# Mutating a minibinder against a HEPN domain-containing protein

A tryptophan sits in an acidic loop of the target, a HEPN domain-containing protein from Reyranella sp. The site also takes in a helical stretch and a loop bearing a histidine and an aspartate. The binder has 69 residues and three helices. All structures and binding outcomes here are computer predictions, judged by a model's score for the interface rather than measured.

Target sequence: MASEPATAWLAVVDDDLRQVVNNLHGPLPSLAGAAYHCQQAAEKLVKAVLVETRIAFPKTHDIGALIGLLPASHPLKTKLADLAKLTPYGVAYRYPAEDIWELPSTATIETWKVVIEEIRQSL

Starting binder: MTKYVEALPDPGEDIETIKAYVSYLETLRDYFAERAEKAKARGDDARYARVYKVYRALDELVRYWRSKL

In silico complex, binder last:
């Protein structure tokens, strides 16, 4: 059962996961919005794990750097590591029209969402 | 300076925050380096030029903020 401080982070993860669904399958779909909220969910999920592990972390959006703070033996470290590639999408939602993106497919975002959900449910 | 780079936060003056920011910028730079290489390999010169400018701006920021450590 998650600690009280980790529970606050996990509530925000749950909200971001709902926004991924809304951006993939809602009335106004947006791949950029889905990727953004997937990045937000992943970042906050790692922060929740760090809080549960009692590890302090600096202000950053770099998911890989956050995962790097976990001990090598942490049972979730390898599974979380797959989410580090989401880091660039933290601002994609705001500037989708610059033609600098090759946004992930719906299928790819669904895969990331499933990984986040599986880890979320184990906490 | 592209709109992507302009949207990035300013880390302030705290050394640990600056270290984390450099790591974040390096992650972003490497992502756009890969995107630029893919555009070049496909012969998409217009996309290559736009993505390369983002890569260069990020590399300049890496060098600048690394110098503050």

Each round mutates the parent, the best design so far.

## Round 1: Y24H, T27K, R47Y, R50N

By the score, this variant is far inferior to the starting parent. In the parent, Tyr24 and Thr27 of helix 2 hydrogen-bond to target Asp62, while Arg47 and Arg50 of helix 3 form salt bridges with target Asp99. The variant cannot be placed reliably, perhaps because both polar patches are disturbed.

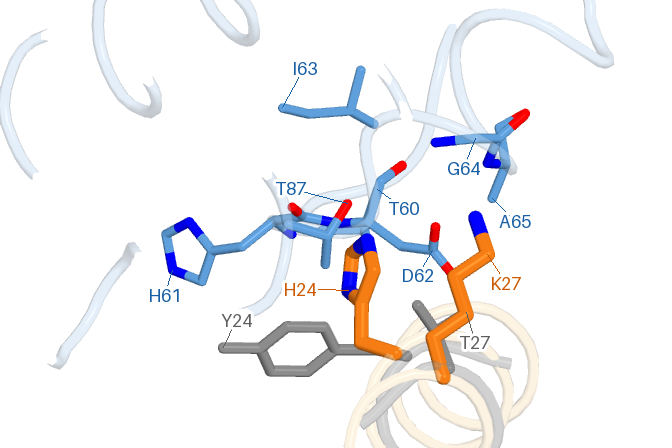
Y24H and T27K overlaid on the parent's pose near target His61, Asp62 and Thr87, with old side chains gray, new ones orange and target residues blue. These views use one predicted model apiece and draw its polar contacts as dashes; the text goes by what most predictions agree on, which may be fewer bonds.

## Round 2: K3R, Y31E, R50D, V51I

The set scores as far inferior, and its binding mode is uncertain. Binder Tyr31, against target Pro88, and Arg50, paired with target Asp99, both become acids, which the acidic loop may repel.

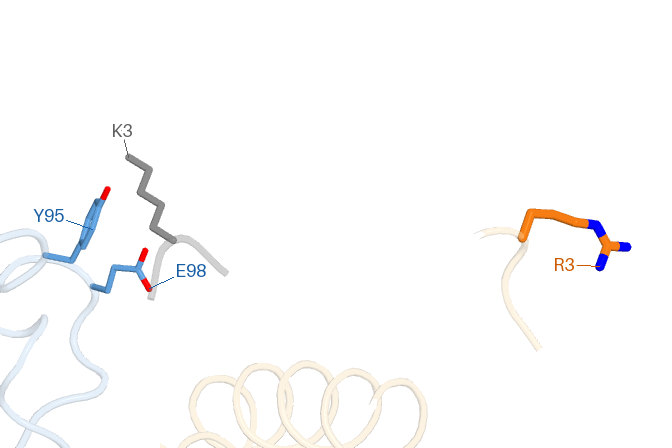
K3R overlaid on the parent's pose beside target Tyr95 and Glu98.

## Round 3: Y4L, E16N, Y24S

The parent remains far superior by the score. Its Tyr4, in helix 1, hydrogen-bonds to the target's Pro88 backbone and nestles among Val91, Ile100 and Trp101. Leucine cannot supply that bond, and serine removes the ring at binder position 24. No dependable complex emerges.

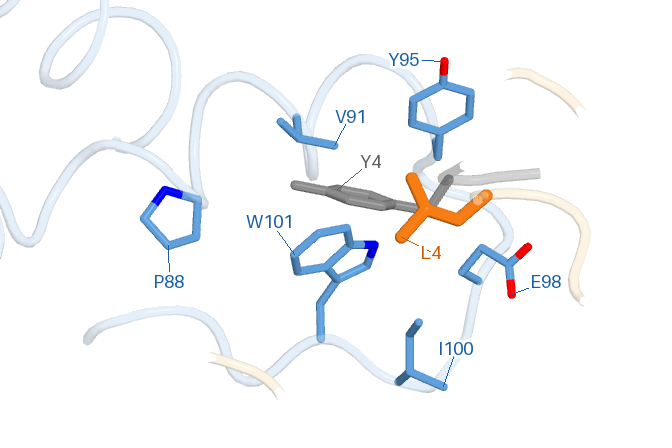
Y4L among target Pro88, Val91, Ile100 and Trp101.

## Round 4: Y24F, L28F, F32Y

These helix 2 mutations score as greatly inferior. The parent's Leu28 rests on target Thr87 and Pro88, and its Phe32 on Ile100. Extra bulk may fit poorly there, though the variant's placement is too doubtful to tell.

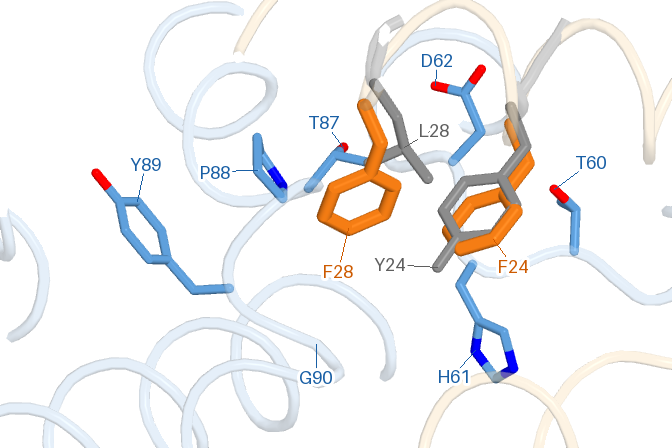
Y24F and L28F overlaid on the parent's pose near target His61, Asp62, Thr87 and Pro88.

## Round 5: K3R, S23I, Y31F

This variant is superior by the score and becomes the parent. Binder Arg3 bonds through backbone to target Tyr95, where lysine bonds to Glu98. Ile23 gives up serine's hydrogen bond to target Asp62. Phe31 loses the bond to target Tyr89, which binder Arg35 takes up, but keeps Pro88 and gains Trp101. A plain ring may suit that nonpolar surface, although no mutation is tested alone.

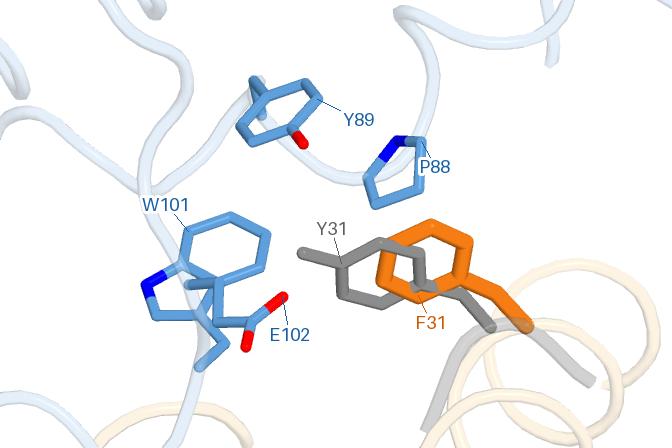
Y31F beside target Pro88, Tyr89 and Trp101.

## Round 6: E6R, L8I, T17D, D45E

The score rates this set far superior, and it is carried forward. Binder Ile8, in a loop, settles against target Val91, which leucine only grazes. Asp17, in helix 2, lies against target Lys59 and hydrogen-bonds to its backbone, replacing threonine's faint contact. Binder positions 6 and 45 make no lasting contact, so Ile8 and Asp17 are the likelier contributors.

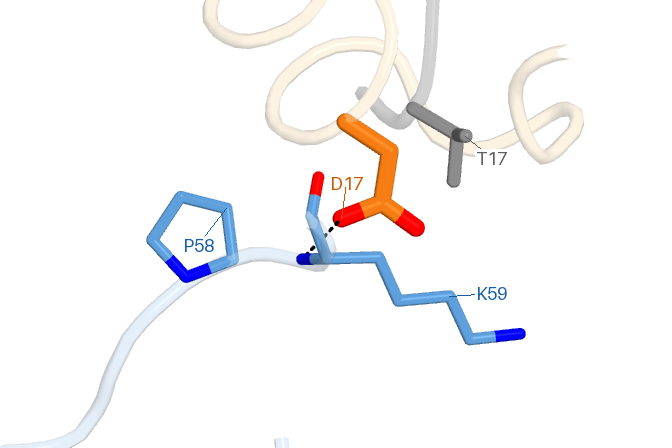
T17D beside target Pro58 and Lys59.

## Round 7: R3I, L28E, F32Y, R47F

Against the new parent, the result scores as far inferior, with no trustworthy pose. Binder Arg3 normally lies along target Tyr93 and Tyr95, and Arg47 bonds to the target's Trp101 backbone. Replacing them may be costly, as may putting a charge where binder Leu28 covers target Pro88.

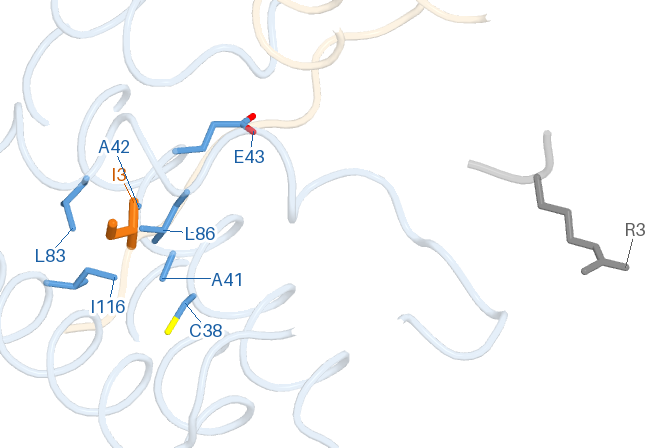
R3I overlaid on the parent's pose, with target Cys38, Ala41, Ala42 and Leu86 drawn.

## Round 8: P9G, Y24F, T27F, V51L

This combination is much inferior by the score and finds no convincing orientation. Phenylalanine cannot reproduce binder Thr27's hydrogen bond to target Asp62. Glycine may also loosen the binder loop where Pro9 meets target His61.

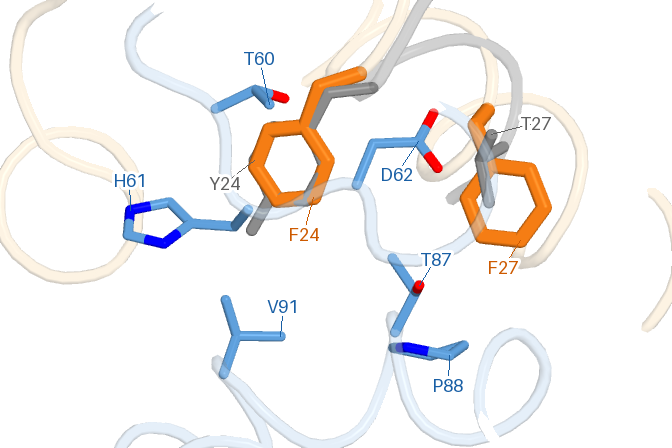
Y24F and T27F near target His61, Asp62 and Thr87.

## Round 9: R3K, D17S, Y24W, R35A

The variant scores as far inferior. Binder Ser17 lets go of target Lys59, and Trp24 reaches target Val91 instead of Thr87. The unchanged binder Tyr4 loses its bond to target Pro88 and its contacts with Val91 and Ile100, suggesting that the interface shifts.

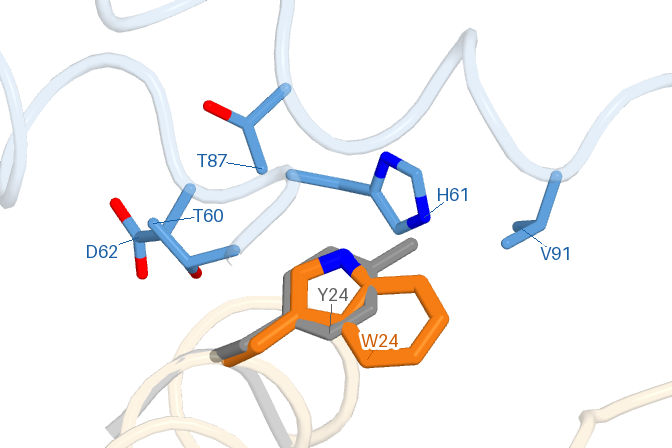
Y24W near target His61, Asp62, Thr87 and Val91.

## Round 10: Y24F, F31M, R42K, R47Q

By the score, the parent is greatly superior. Binder Phe24 retains tyrosine's contacts, but Met31 trades target Trp101 for Lys85, and Gln47 loses the bond to the Trp101 backbone. A looser hold around that tryptophan may contribute.

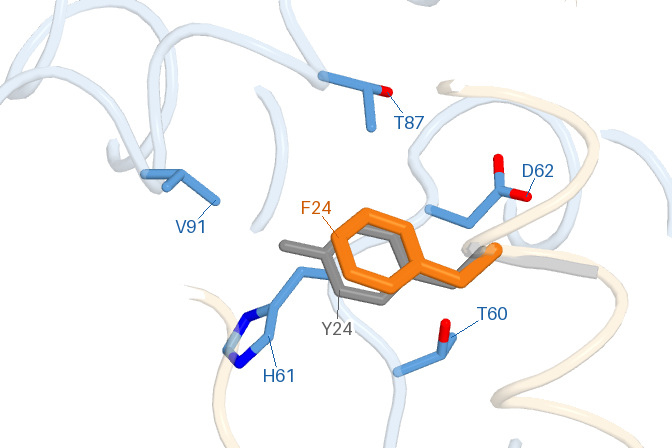
Y24F beside target His61, Asp62 and Thr87.

## Round 11: I23S, Y24F, F31Y, R42E

The outcome is far inferior by the score. The binder's rings at 24 and 31 keep their partners, and position 23 stays marginal. Glu42 loses a faint contact with target Glu102, which gains salt bridges from binder Arg35 and Lys38. These contacts do not explain the drop.

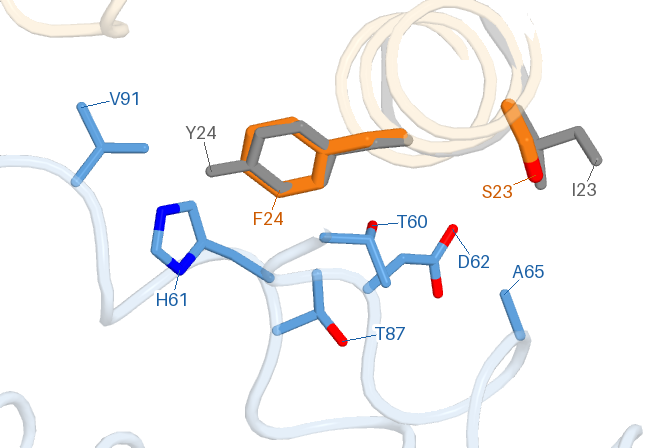
Y24F and I23S near target His61, Asp62 and Ala65.

## Round 12: T2S, D10E, A57E, Y64K

This set scores as superior and gives the next parent. Binder positions 2 and 10 lie in loops, and 57 and 64 in helix 3. None holds a stable target contact before or after, so the gain has no direct explanation at the interface.

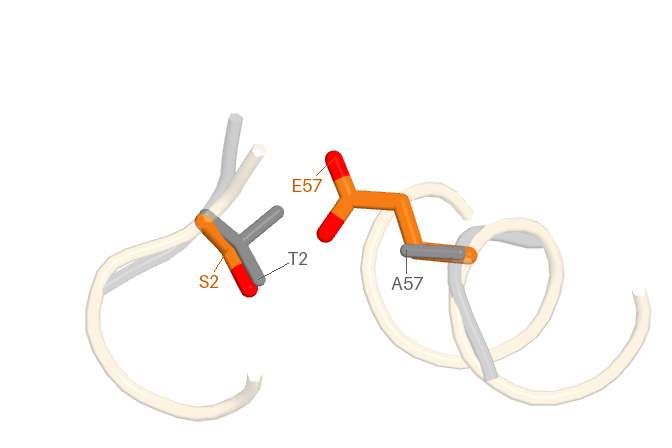
T2S and A57E, with no target residue close enough to draw.

## Round 13: I8V, T27V, F31K

The score marks this variant far inferior, and its docking is unresolved. Valine mimics binder Thr27's shape but lacks a hydroxyl for target Asp62. Lys31 replaces the ring against target Pro88 and Trp101 with a charge, and Val8 shortens the side chain facing target Val91. Any of these could matter.

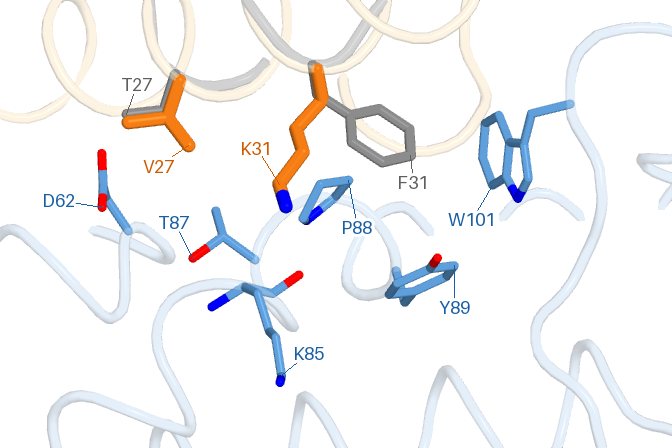
T27V and F31K overlaid on the parent's pose near target Asp62, Pro88 and Trp101.

## Round 14: A20H, Y24E, R42L, R50N

Together these score as much inferior. Binder His20 still meets target Pro58, but Glu24 loses target His61 and Thr87 and sits against Asp62, probably an unfavorable meeting of acids. Leu42 forfeits the parent's salt bridge to target Glu102, and Asn50 its bond to the target's Asp99 backbone.

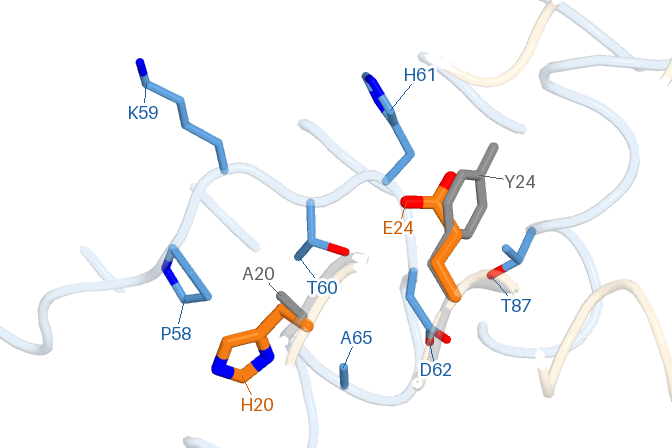
Y24E and A20H near target Pro58, His61 and Asp62.

## Round 15: D17P, I23L, R42K, R47Y

The parent stays far superior by the score. Its Asp17 bonds to the target backbone at Lys59, and its Arg47 at Glu98 and Trp101. Proline and tyrosine seem unlikely to preserve these links, though the variant yields no reliable complex to inspect.

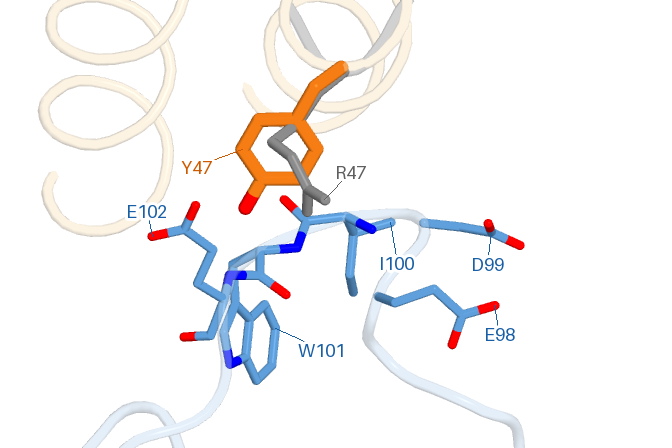
R47Y overlaid on the parent's pose beside target Glu98 through Glu102.

## Round 16: Y24M, R47Q, V51A

This variant is greatly inferior by the score. Binder Met24 loses target Thr87, Gln47 merely brushes the acidic loop, and Ala51 falls short of target Ile100. Binder Arg50 also loses its bond to target Asp99. A new salt bridge from binder Arg3 to target Glu98 apparently cannot compensate.

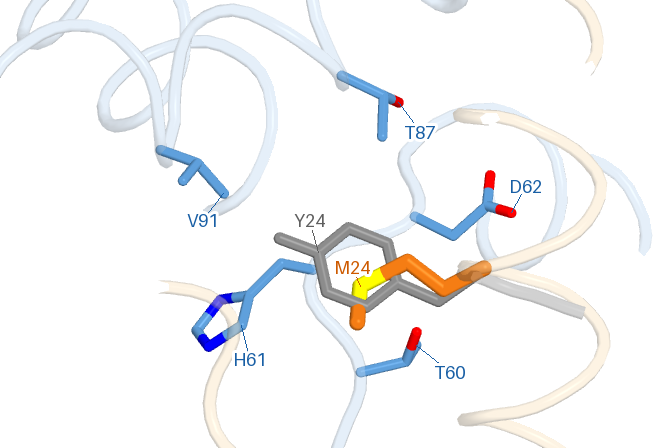
Y24M near target His61, Asp62 and Thr87.

## Round 17: Y4L, P9V, L28F

The mutations score as far inferior. Binder Leu4 keeps target Val91 and Trp101 but loses Tyr93, Ile100 and the Pro88 backbone bond. Phe28 trades target Thr87 for Val91, which binder Ile8 no longer reaches, suggesting a disrupted nonpolar cluster.

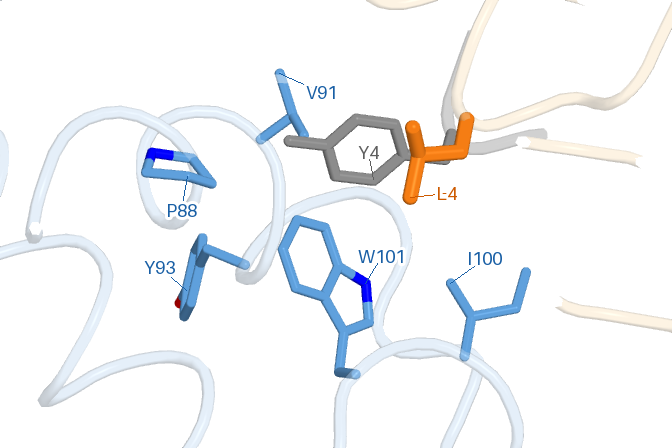
Y4L among target Pro88, Val91, Tyr93, Ile100 and Trp101.

## Round 18: A20R, I23V, R35N

By the score, this set is far inferior. Binder Asn35 gains contact with target Trp101 and a bond to the Glu102 backbone, but binder Asp17 detaches from target Lys59. The long Arg20, still against target Pro58, may crowd that end of helix 2.

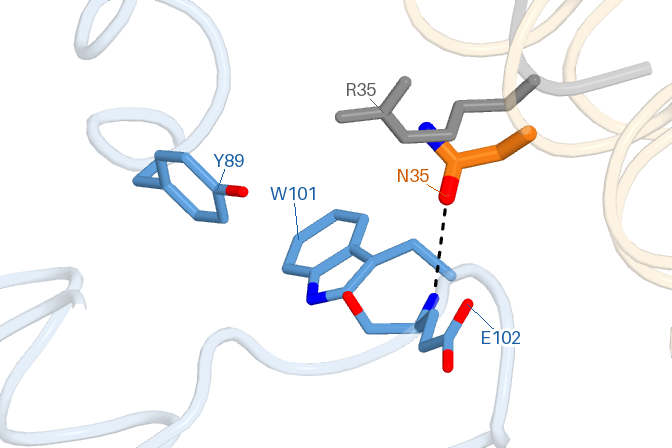
R35N beside target Tyr89, Trp101 and Glu102.

## The resulting design

The best design comes from round 12 and is far superior to the start by the score, with a confidently predicted interface. It carries T2S, K3R, E6R, L8I, D10E, T17D, S23I, Y31F, D45E, A57E and Y64K.

Final binder: MSRYVRAIPEPGEDIEDIKAYVIYLETLRDFFAERAEKAKARGDEARYARVYKVYRELDELVRKWRSKL

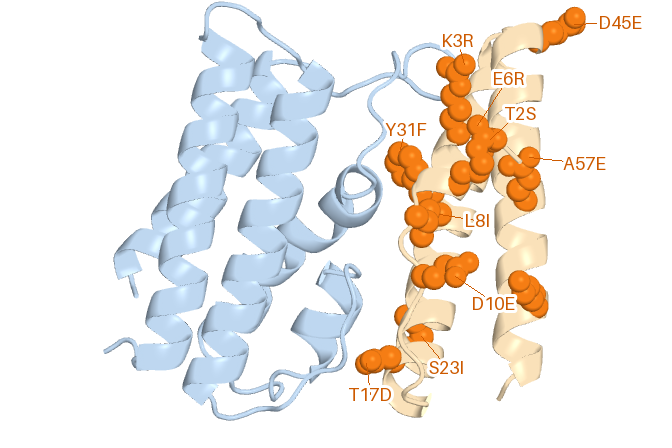
The final complex, with target pale blue, binder pale orange and side chains that differ from the start as orange spheres.

## What the predictions favor

Because mutations always come in groups, preferences at single positions are inferences. The predictions favor a largely nonpolar center over target Pro88, Val91, Ile100 and Trp101. The binder supplies rings at Phe31 and Phe32, aliphatic side chains at Ile8, Leu28, Val51 and Val54, and both a ring and a hydrogen bond at Tyr4.

At the target's Pro58 to Asp62 loop, they favor binder Asp17 as a hydrogen-bond acceptor, a small Ala20, Tyr24 and the hydroxyl of Thr27. Every variant replacing Tyr24 scores as far inferior, even with phenylalanine, although the contacts show no role for its hydroxyl. Along the acidic loop they favor long, positive hydrogen-bond donors at binder Arg42, Arg47 and Arg50, with Arg3 lying against the target's nearby tyrosines.

For predicted binding, avoid removing those arginines, shrinking binder Tyr4 or Tyr24, enlarging positions 20, 27 or 28, and placing charges at 28 or 31.